# Nanobody variants against a bacterial transposase

Target, a bacterial transposase: MDFEIISDITNIEIIAIGTGIRNRERLQKQYGKGKWRKLKGIAQVQLPNGIVRLAEVHWYEAHGIGKKEFKLKLPFLD

Starting nanobody, numbered sequentially along its chain: QWQLVESGGGLVQAGGSLRLSCTASGFTISSVNMGWYRQTAGNEREWVAMISTGGRTRYADSVEGRFTISRDNAKNTVYLQMNSLKPEDTAVYYCAAFEVNLARRTTETYWGQGTPVTVSS

This is the structural model for those sequences.
Amino acid sequence: MDFEIISDITNIEIIAIGTGIRNRERLQKQYGKGKWRKLKGIAQVQLPNGIVRLAEVHWYEAHGIGKKEFKLKLPFLD
Amino acid sequence: QWQLVESGGGLVQAGGSLRLSCTASGFTISSVNMGWYRQTAGNEREWVAMISTGGRTRYADSVEGRFTISRDNAKNTVYLQMNSLKPEDTAVYYCAAFEVNLARRTTETYWGQGTPVTVSS
């Protein structure tokens, strides 16, 4: 499902670090070596039809590289 | 209580320009995501533009390059500058604000009364 994060992300929690990340090798090859973490948080998202919903989102992040591969998690929170 | 009042609509010839205003009361516009939507009779409201709390802007494909959303925090007002207008842009234009309550897990949408725009050929 296509979406755009349109708010700051809140309630941020780390859900996996380093070797706990199933796709760590792919992330390193694709985006660079680093201390990769998988995180979740809450944000307002805009859907393709313009509807705004409250959702949990997941992403990967490494210092010096930034946030990658945002995923919308269902069900919506609102 | 939150209120939105649109203004600036009217009749304009194709190729012309209009600037819509949406003045908010009861909240500070920089604290919420806000957008412009439009509606023709018998159809669902169509998203046009969005401005985030951080000031990032987004546009529907049909208006990108022609319309600009902006805001003036001192006047608590959001604008839609509409250039190169086409007859297809004829609609009632609505301002929207999105109130999110994280504790209640709710999203409330507030709408203005709408301002009609007619683009003649």
């Amino acid at each position: 499902m296509d979406f755009e994060i349109i708010s700051d992300i809140t309630n941020i929690e780390i859900i996996a670090i380093g070797t706990g990340i199933r796709n760590r090798e792919r992330l390193q090859k694709q985006y660079g070596k680093g201390k990769w973490r998988k995180l979740k948080g809450i944000a307002q998202v805009q859907l393709p039809n313009g509807i705004v919903r409250l959702a949990e989102v997941h992403w990967y992040e490494a210092h010096g590289i930034g946030k990658k591969e945002f995923k919308l998690k269902l069900p919506f929170l609102d | 209580q939150w209120q939105l009042v649109e203004s600036g609509g009217g009749l304009v010839q194709a190729g012309g320009s209009l600037r819509l205003s949406c003045t908010a009361s009861g909240f500070t516009i920089s604290s919420v995501n806000m957008g412009w939507y439009r509606q023709t009779a018998g159809n669902e409201r169509e998203w046009v533009a969005m401005i985030s709390t951080g000031g990032r802007t987004r546009y529907a494909d049909s208006v990108e390059g022609r319309f600009t959303i902006s805001r003036d925090n001192a006047k608590n007002t959001v604008y839609l500058q509409m250039n190169s207008l086409k007859p297809e842009d004829t609609a009632v234009y609505y301002c929207a604000a999105f109130e999110v309550n994280l504790a209640r897990r709710t999203t409330e949408t507030y709408w203005g009364q709408g301002t009609p725009v007619t683009v003649s050929s």

All structures here were modeled, so every effect on binding is a prediction rather than a measurement.

## Round 1: T106D

T106D in CDR3 reduced predicted binding relative to the starting design, which remained the reference, the best design so far. The threonine had only grazed target D78, and the mutant could not be placed reliably on the target. An aspartate here would bring a second carboxylate near D78, so charge repulsion is a plausible cause.

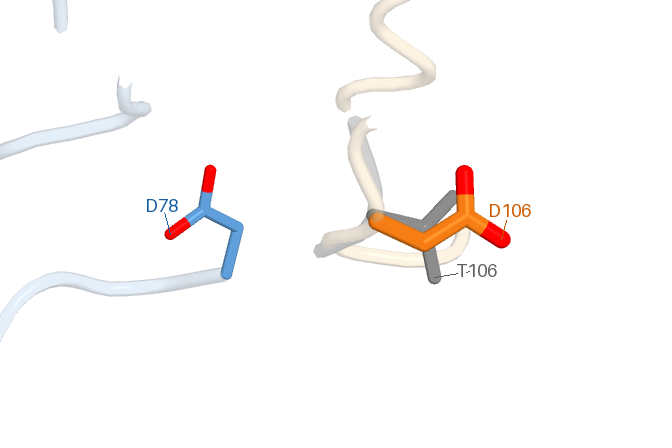
T106D beside target D78, with the old side chain in gray, the new one in orange and the target residue in blue. These views use one predicted model apiece and draw its polar contacts as dashes; the discussion ignores those that don't recur across predictions.

## Round 2: T107P

The CDR3 mutation T107P was predicted to destabilize the complex and was dropped. T107 had rested against target D78 and formed a hydrogen bond with it. Proline has neither a hydroxyl nor a backbone NH, and it restricts the loop's shape. It probably could not keep that bond, although the mutant's model was too uncertain to tell.

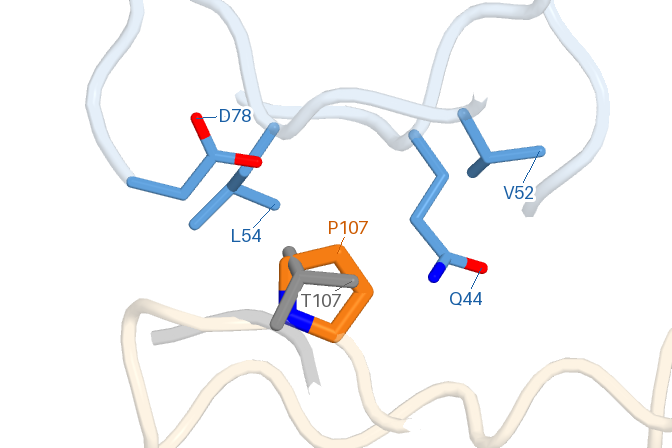
T107P with target Q44, V52, L54 and D78.

## Round 3: V100Y

Predicted affinity decreased sharply with V100Y in CDR3, so the valine stayed. Its small, branched side chain had fitted against target Q44 and L54. No dependable binding arrangement emerged with tyrosine, which suggests that this space could not take a large ring with a polar tip.

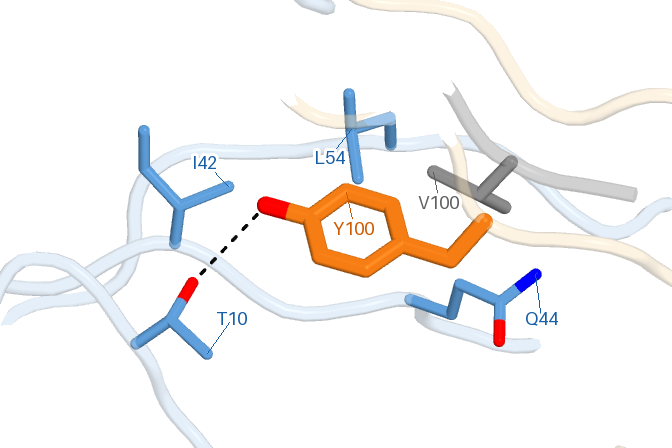
V100Y with target T10, I42, Q44 and L54.

## Round 4: R105G

R105G, also in CDR3, reduced predicted binding and was not kept. The arginine had lain against target L77, as the hydrocarbon stretch of its side chain allows. The glycine variant's position on the target was uncertain. Loss of that nonpolar surface, a more flexible loop, or both could account for the result.

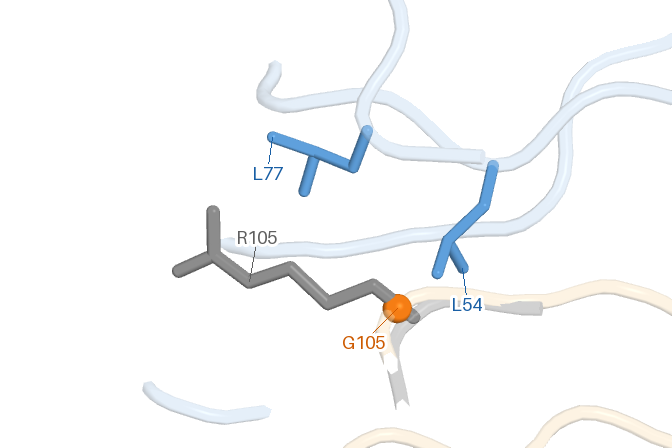
R105G near target L54 and L77.

## Round 5: R58H

In CDR2, R58H was predicted to destabilize the complex severely and was rejected. R58 had engaged two target residues, leaning on E4 and hydrogen bonding to Q46. Histidine is shorter and mostly neutral, so it may have lacked both the reach for Q46 and a charge to complement E4. Its own contacts could not be modeled with confidence.

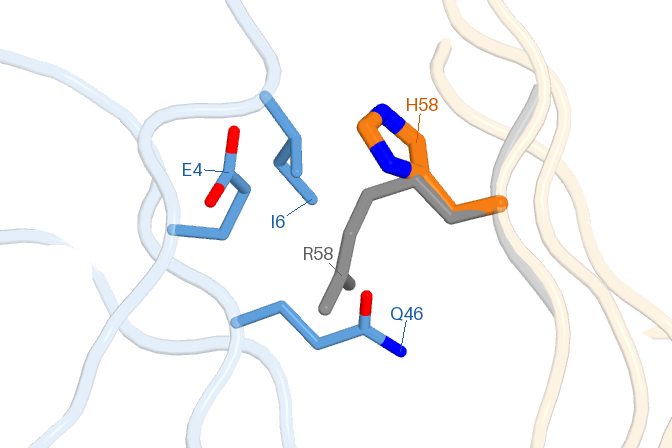
R58H, with the variant overlaid on the reference's pose, beside target E4, I6 and Q46.

## Round 6: N33F+M50F+R105Y

Together, N33F+M50F+R105Y decreased predicted affinity, and none of the three was retained. In the reference, N33 of CDR1 touched target I6 and hydrogen bonded to its backbone and to target Q44. M50 of CDR2 only brushed target Q46 and V52, while R105 lay against target L77. Three new aromatic rings may have crowded the interface, but the variant gave no trustworthy pose, and this round could not separate their effects.

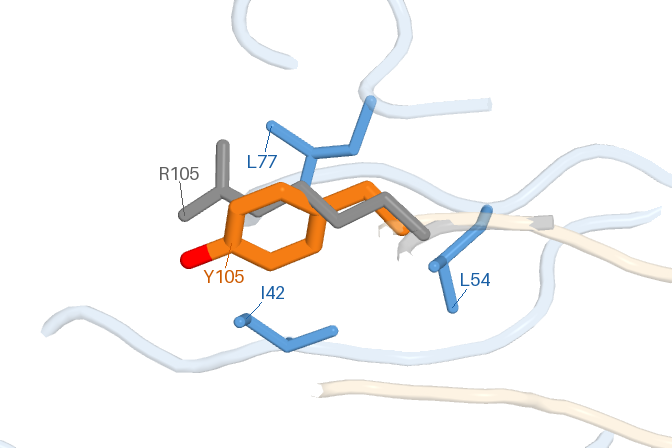
R105Y, one of the three mutations, with target I42, L54 and L77.

## Round 7: L102I

Predicted binding was essentially unchanged by L102I in CDR3, and the reference kept its leucine. L102 had contacted target T10 and L54, whereas isoleucine contacted target I42. Moving the branch point apparently traded one small patch of packing for another of similar value.

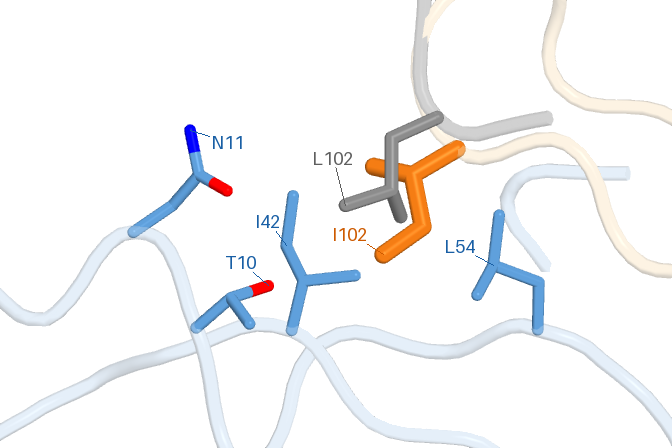
L102I among target T10, N11, I42 and L54.

## Round 8: T107K

T107K caused a large decrease in predicted affinity and was discarded. Lysine could in principle form a salt bridge with target D78, the threonine's hydrogen bond partner, but no reliable complex was obtained. As with proline, the loss suggests that a short side chain with a well-placed hydroxyl suited this site. An opposite charge did not appear to compensate.

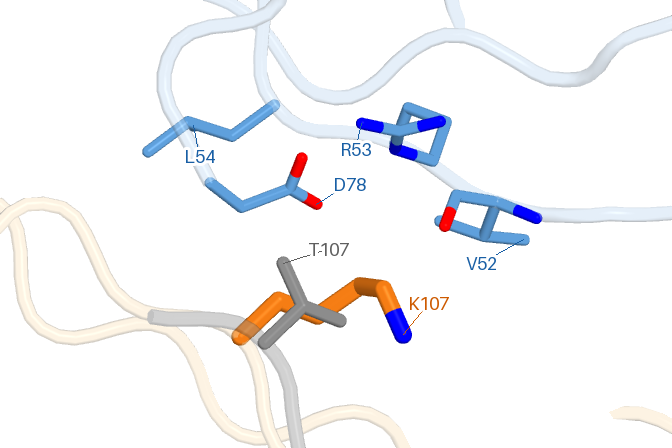
T107K with target V52, R53, L54 and D78.

## Round 9: N33F

On its own, N33F reduced predicted binding, leaving the starting design as the reference. A phenyl ring cannot reproduce asparagine's hydrogen bonds to the target's I6 backbone and Q44, and it needs much more room. Crowding may have kept it from making up the loss through packing, though its placement was too doubtful to confirm this.

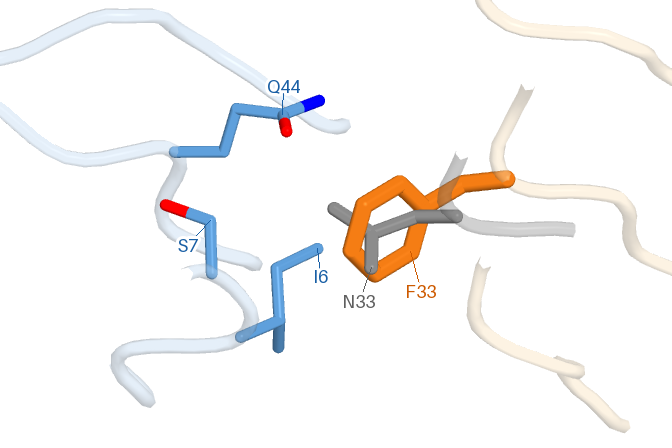
N33F beside target I6, S7 and Q44.

## Round 10: S52L

S52L in CDR2 was predicted to stabilize the complex strongly, and this variant became the reference. Serine had scarcely reached I6, a hydrophobic residue in a target loop, while leucine packed against it. Binder N33 stopped packing against I6 but kept both hydrogen bonds. The gain most likely came from covering the isoleucine with a nonpolar side chain long enough to reach it.

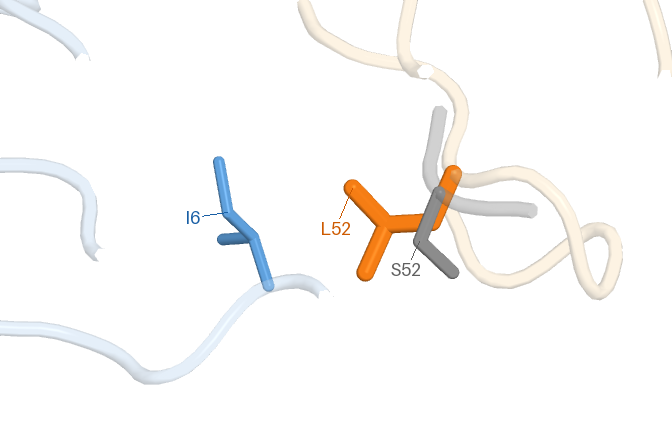
S52L next to target I6.

## Round 11: N33V

With L52 in place, N33V left predicted affinity about level and was not adopted in this round. Valine gave up the hydrogen bonds to the target's I6 backbone and Q44 and packed against I6 instead. Binder M50 also settled against target I6 and Q46. The added packing seems to have roughly paid for the lost polar contacts.

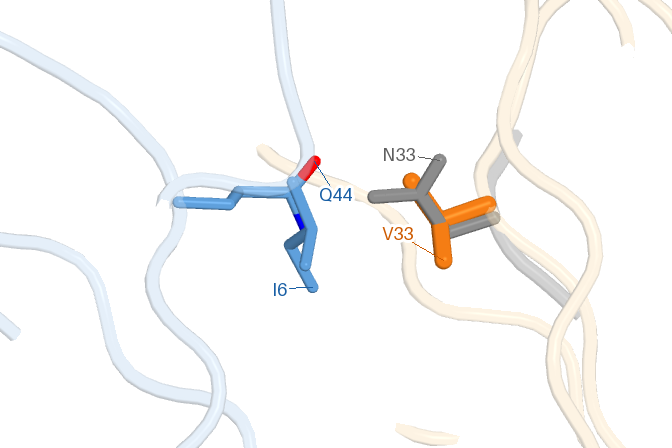
N33V with target I6 and Q44.

## Round 12: T107Y

Predicted binding was greatly reduced by T107Y, and the S52L reference stood. Tyrosine touched target L54 as well as D78 but lacked threonine's hydrogen bond to D78. Elsewhere, packing was lost between framework Y37 and target G50, and between binder R105 and target L77. The bulky ring may have shifted the nanobody, so that one new local contact came at a wider cost.

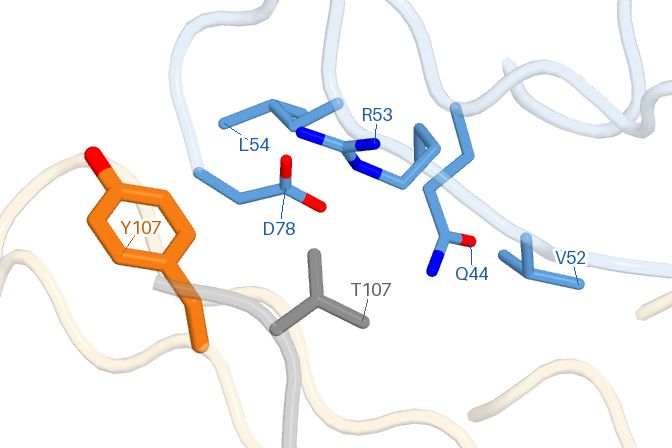
T107Y with target Q44, V52, R53, L54 and D78.

## Round 13: L102F

L102F increased predicted affinity and joined S52L in the reference. Phenylalanine kept leucine's contacts with target T10 and L54 and added I42 and A43 on a target strand. Where isoleucine had exchanged one part of this largely nonpolar patch for another, the broader ring spanned both, which probably explains the gain. Binder M50 also gained packing against target Q46.

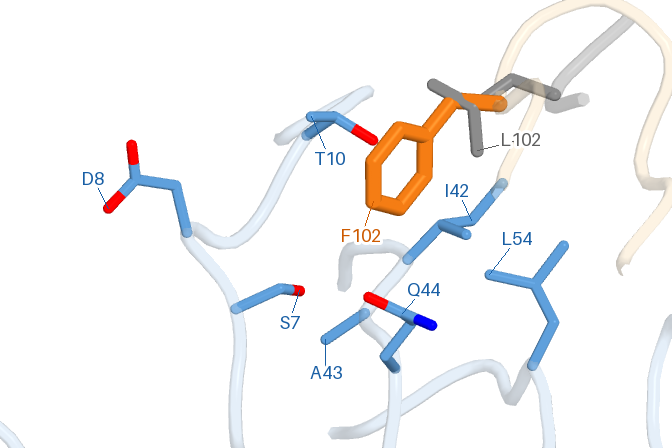
L102F with target S7, D8, T10, I42, A43, Q44 and L54.

## Round 14: R105K

R105K made no appreciable difference to predicted binding, so arginine was retained. In this reference, R105 only skimmed target I42, L54, L77 and D78, while lysine lay more closely against L54 and L77. Both residues have a long hydrocarbon stem and a positive tip, which may be why lysine was tolerated where glycine was not.

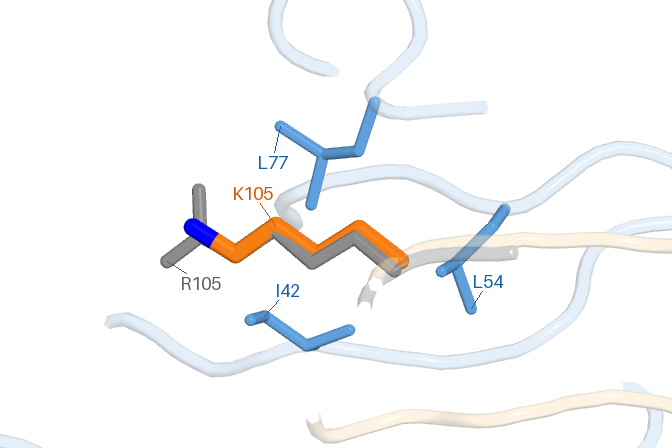
R105K near target I42, L54 and L77.

## Round 15: N33V+T106M+E108R

Predicted binding improved with N33V+T106M+E108R, and all three mutations entered the reference. V33 again replaced two hydrogen bonds with packing against target I6. In CDR3, M106 only grazed target L54, as the threonine had, and neither glutamate nor arginine at 108 made a lasting target contact.

Away from the mutations, framework R45 and W47 formed backbone hydrogen bonds to target N49, and W47 also packed against it. These contacts may have contributed, perhaps through a small shift in how the nanobody sat. The mutated residues' own contacts did not explain the improvement, and no single mutation can be credited, since N33V alone had been neutral in an earlier reference.

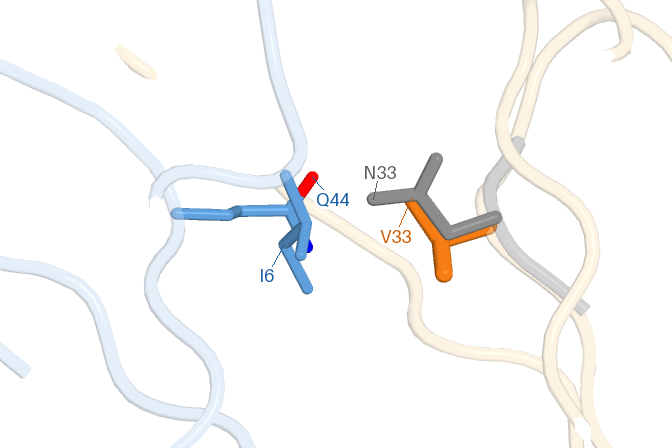
N33V, from the triple mutant, with target I6 and Q44.

## Round 16: M50W

The CDR2 mutation M50W was predicted to destabilize the complex markedly and was not carried forward. Tryptophan contacted target I6 and Q46 just as methionine had, but the hydrogen bonds from binder R45 and W47 to target N49 disappeared, along with W47's packing there. The rigid double ring may have pushed the framework away from that target loop, whereas flexible methionine could adapt to the space.

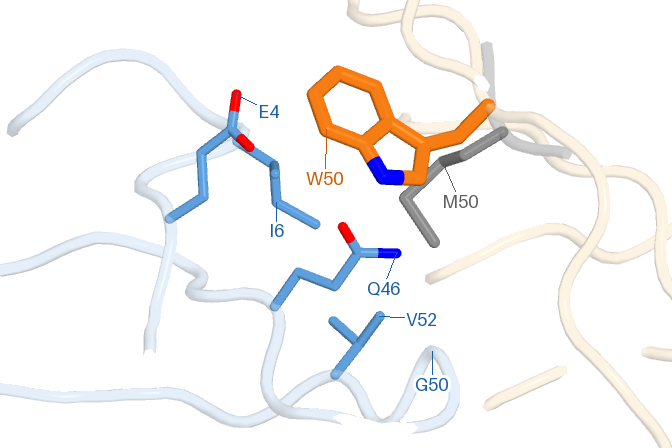
M50W with target E4, I6, Q46, G50 and V52.

## The resulting design: N33V+S52L+L102F+T106M+E108R

The best design was the reference from round 15. Its predicted binding was greatly improved over the start, and its interface was modeled with confidence.

Final sequence: QWQLVESGGGLVQAGGSLRLSCTASGFTISSVVMGWYRQTAGNEREWVAMILTGGRTRYADSVEGRFTISRDNAKNTVYLQMNSLKPEDTAVYYCAAFEVNFARRMTRTYWGQGTPVTVSS

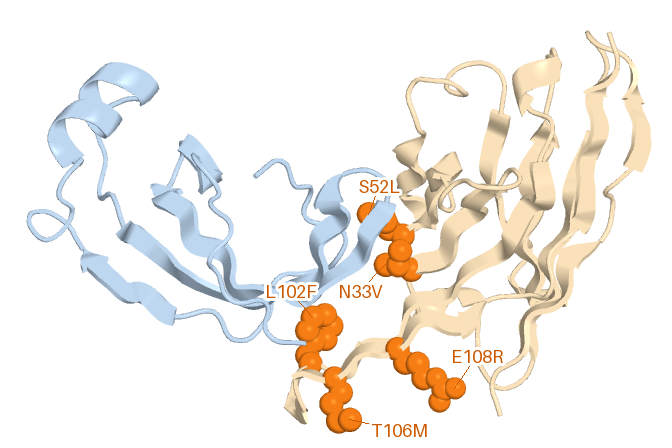
The whole final complex, with the target in pale blue, the nanobody in pale orange and the side chains that differ from the start as orange spheres.

## What the predictions favor on this target

The predictions favored well-fitted nonpolar cover on two target patches. Target I6 was best served by leucine at binder position 52, supported by a flexible methionine at 50 and a small residue, valine or asparagine, at 33. The patch formed by target T10, I42, A43 and L54 favored phenylalanine at 102. Nearby, compact V100 sat against target Q44, and a long arginine or lysine at 105 reached target L54 and L77.

Among polar contacts, the models favored keeping binder T107 paired with target D78, and binder R58 with target E4 and Q46. The final interface also included a salt bridge from R56 to target E4, F98 against target V52, and framework Y37, R45 and W47 around target N49 and G50. Those five binder positions were never varied, so their preferences remain untested.

The predictions argue against large rings at binder positions 33, 50, 100 and 107, against proline or lysine at 107, and against histidine at 58, glycine at 105 or aspartate at 106. Added bulk appeared to help where it reached nonpolar target surface while leaving the surrounding hydrogen bonds and framework contacts intact.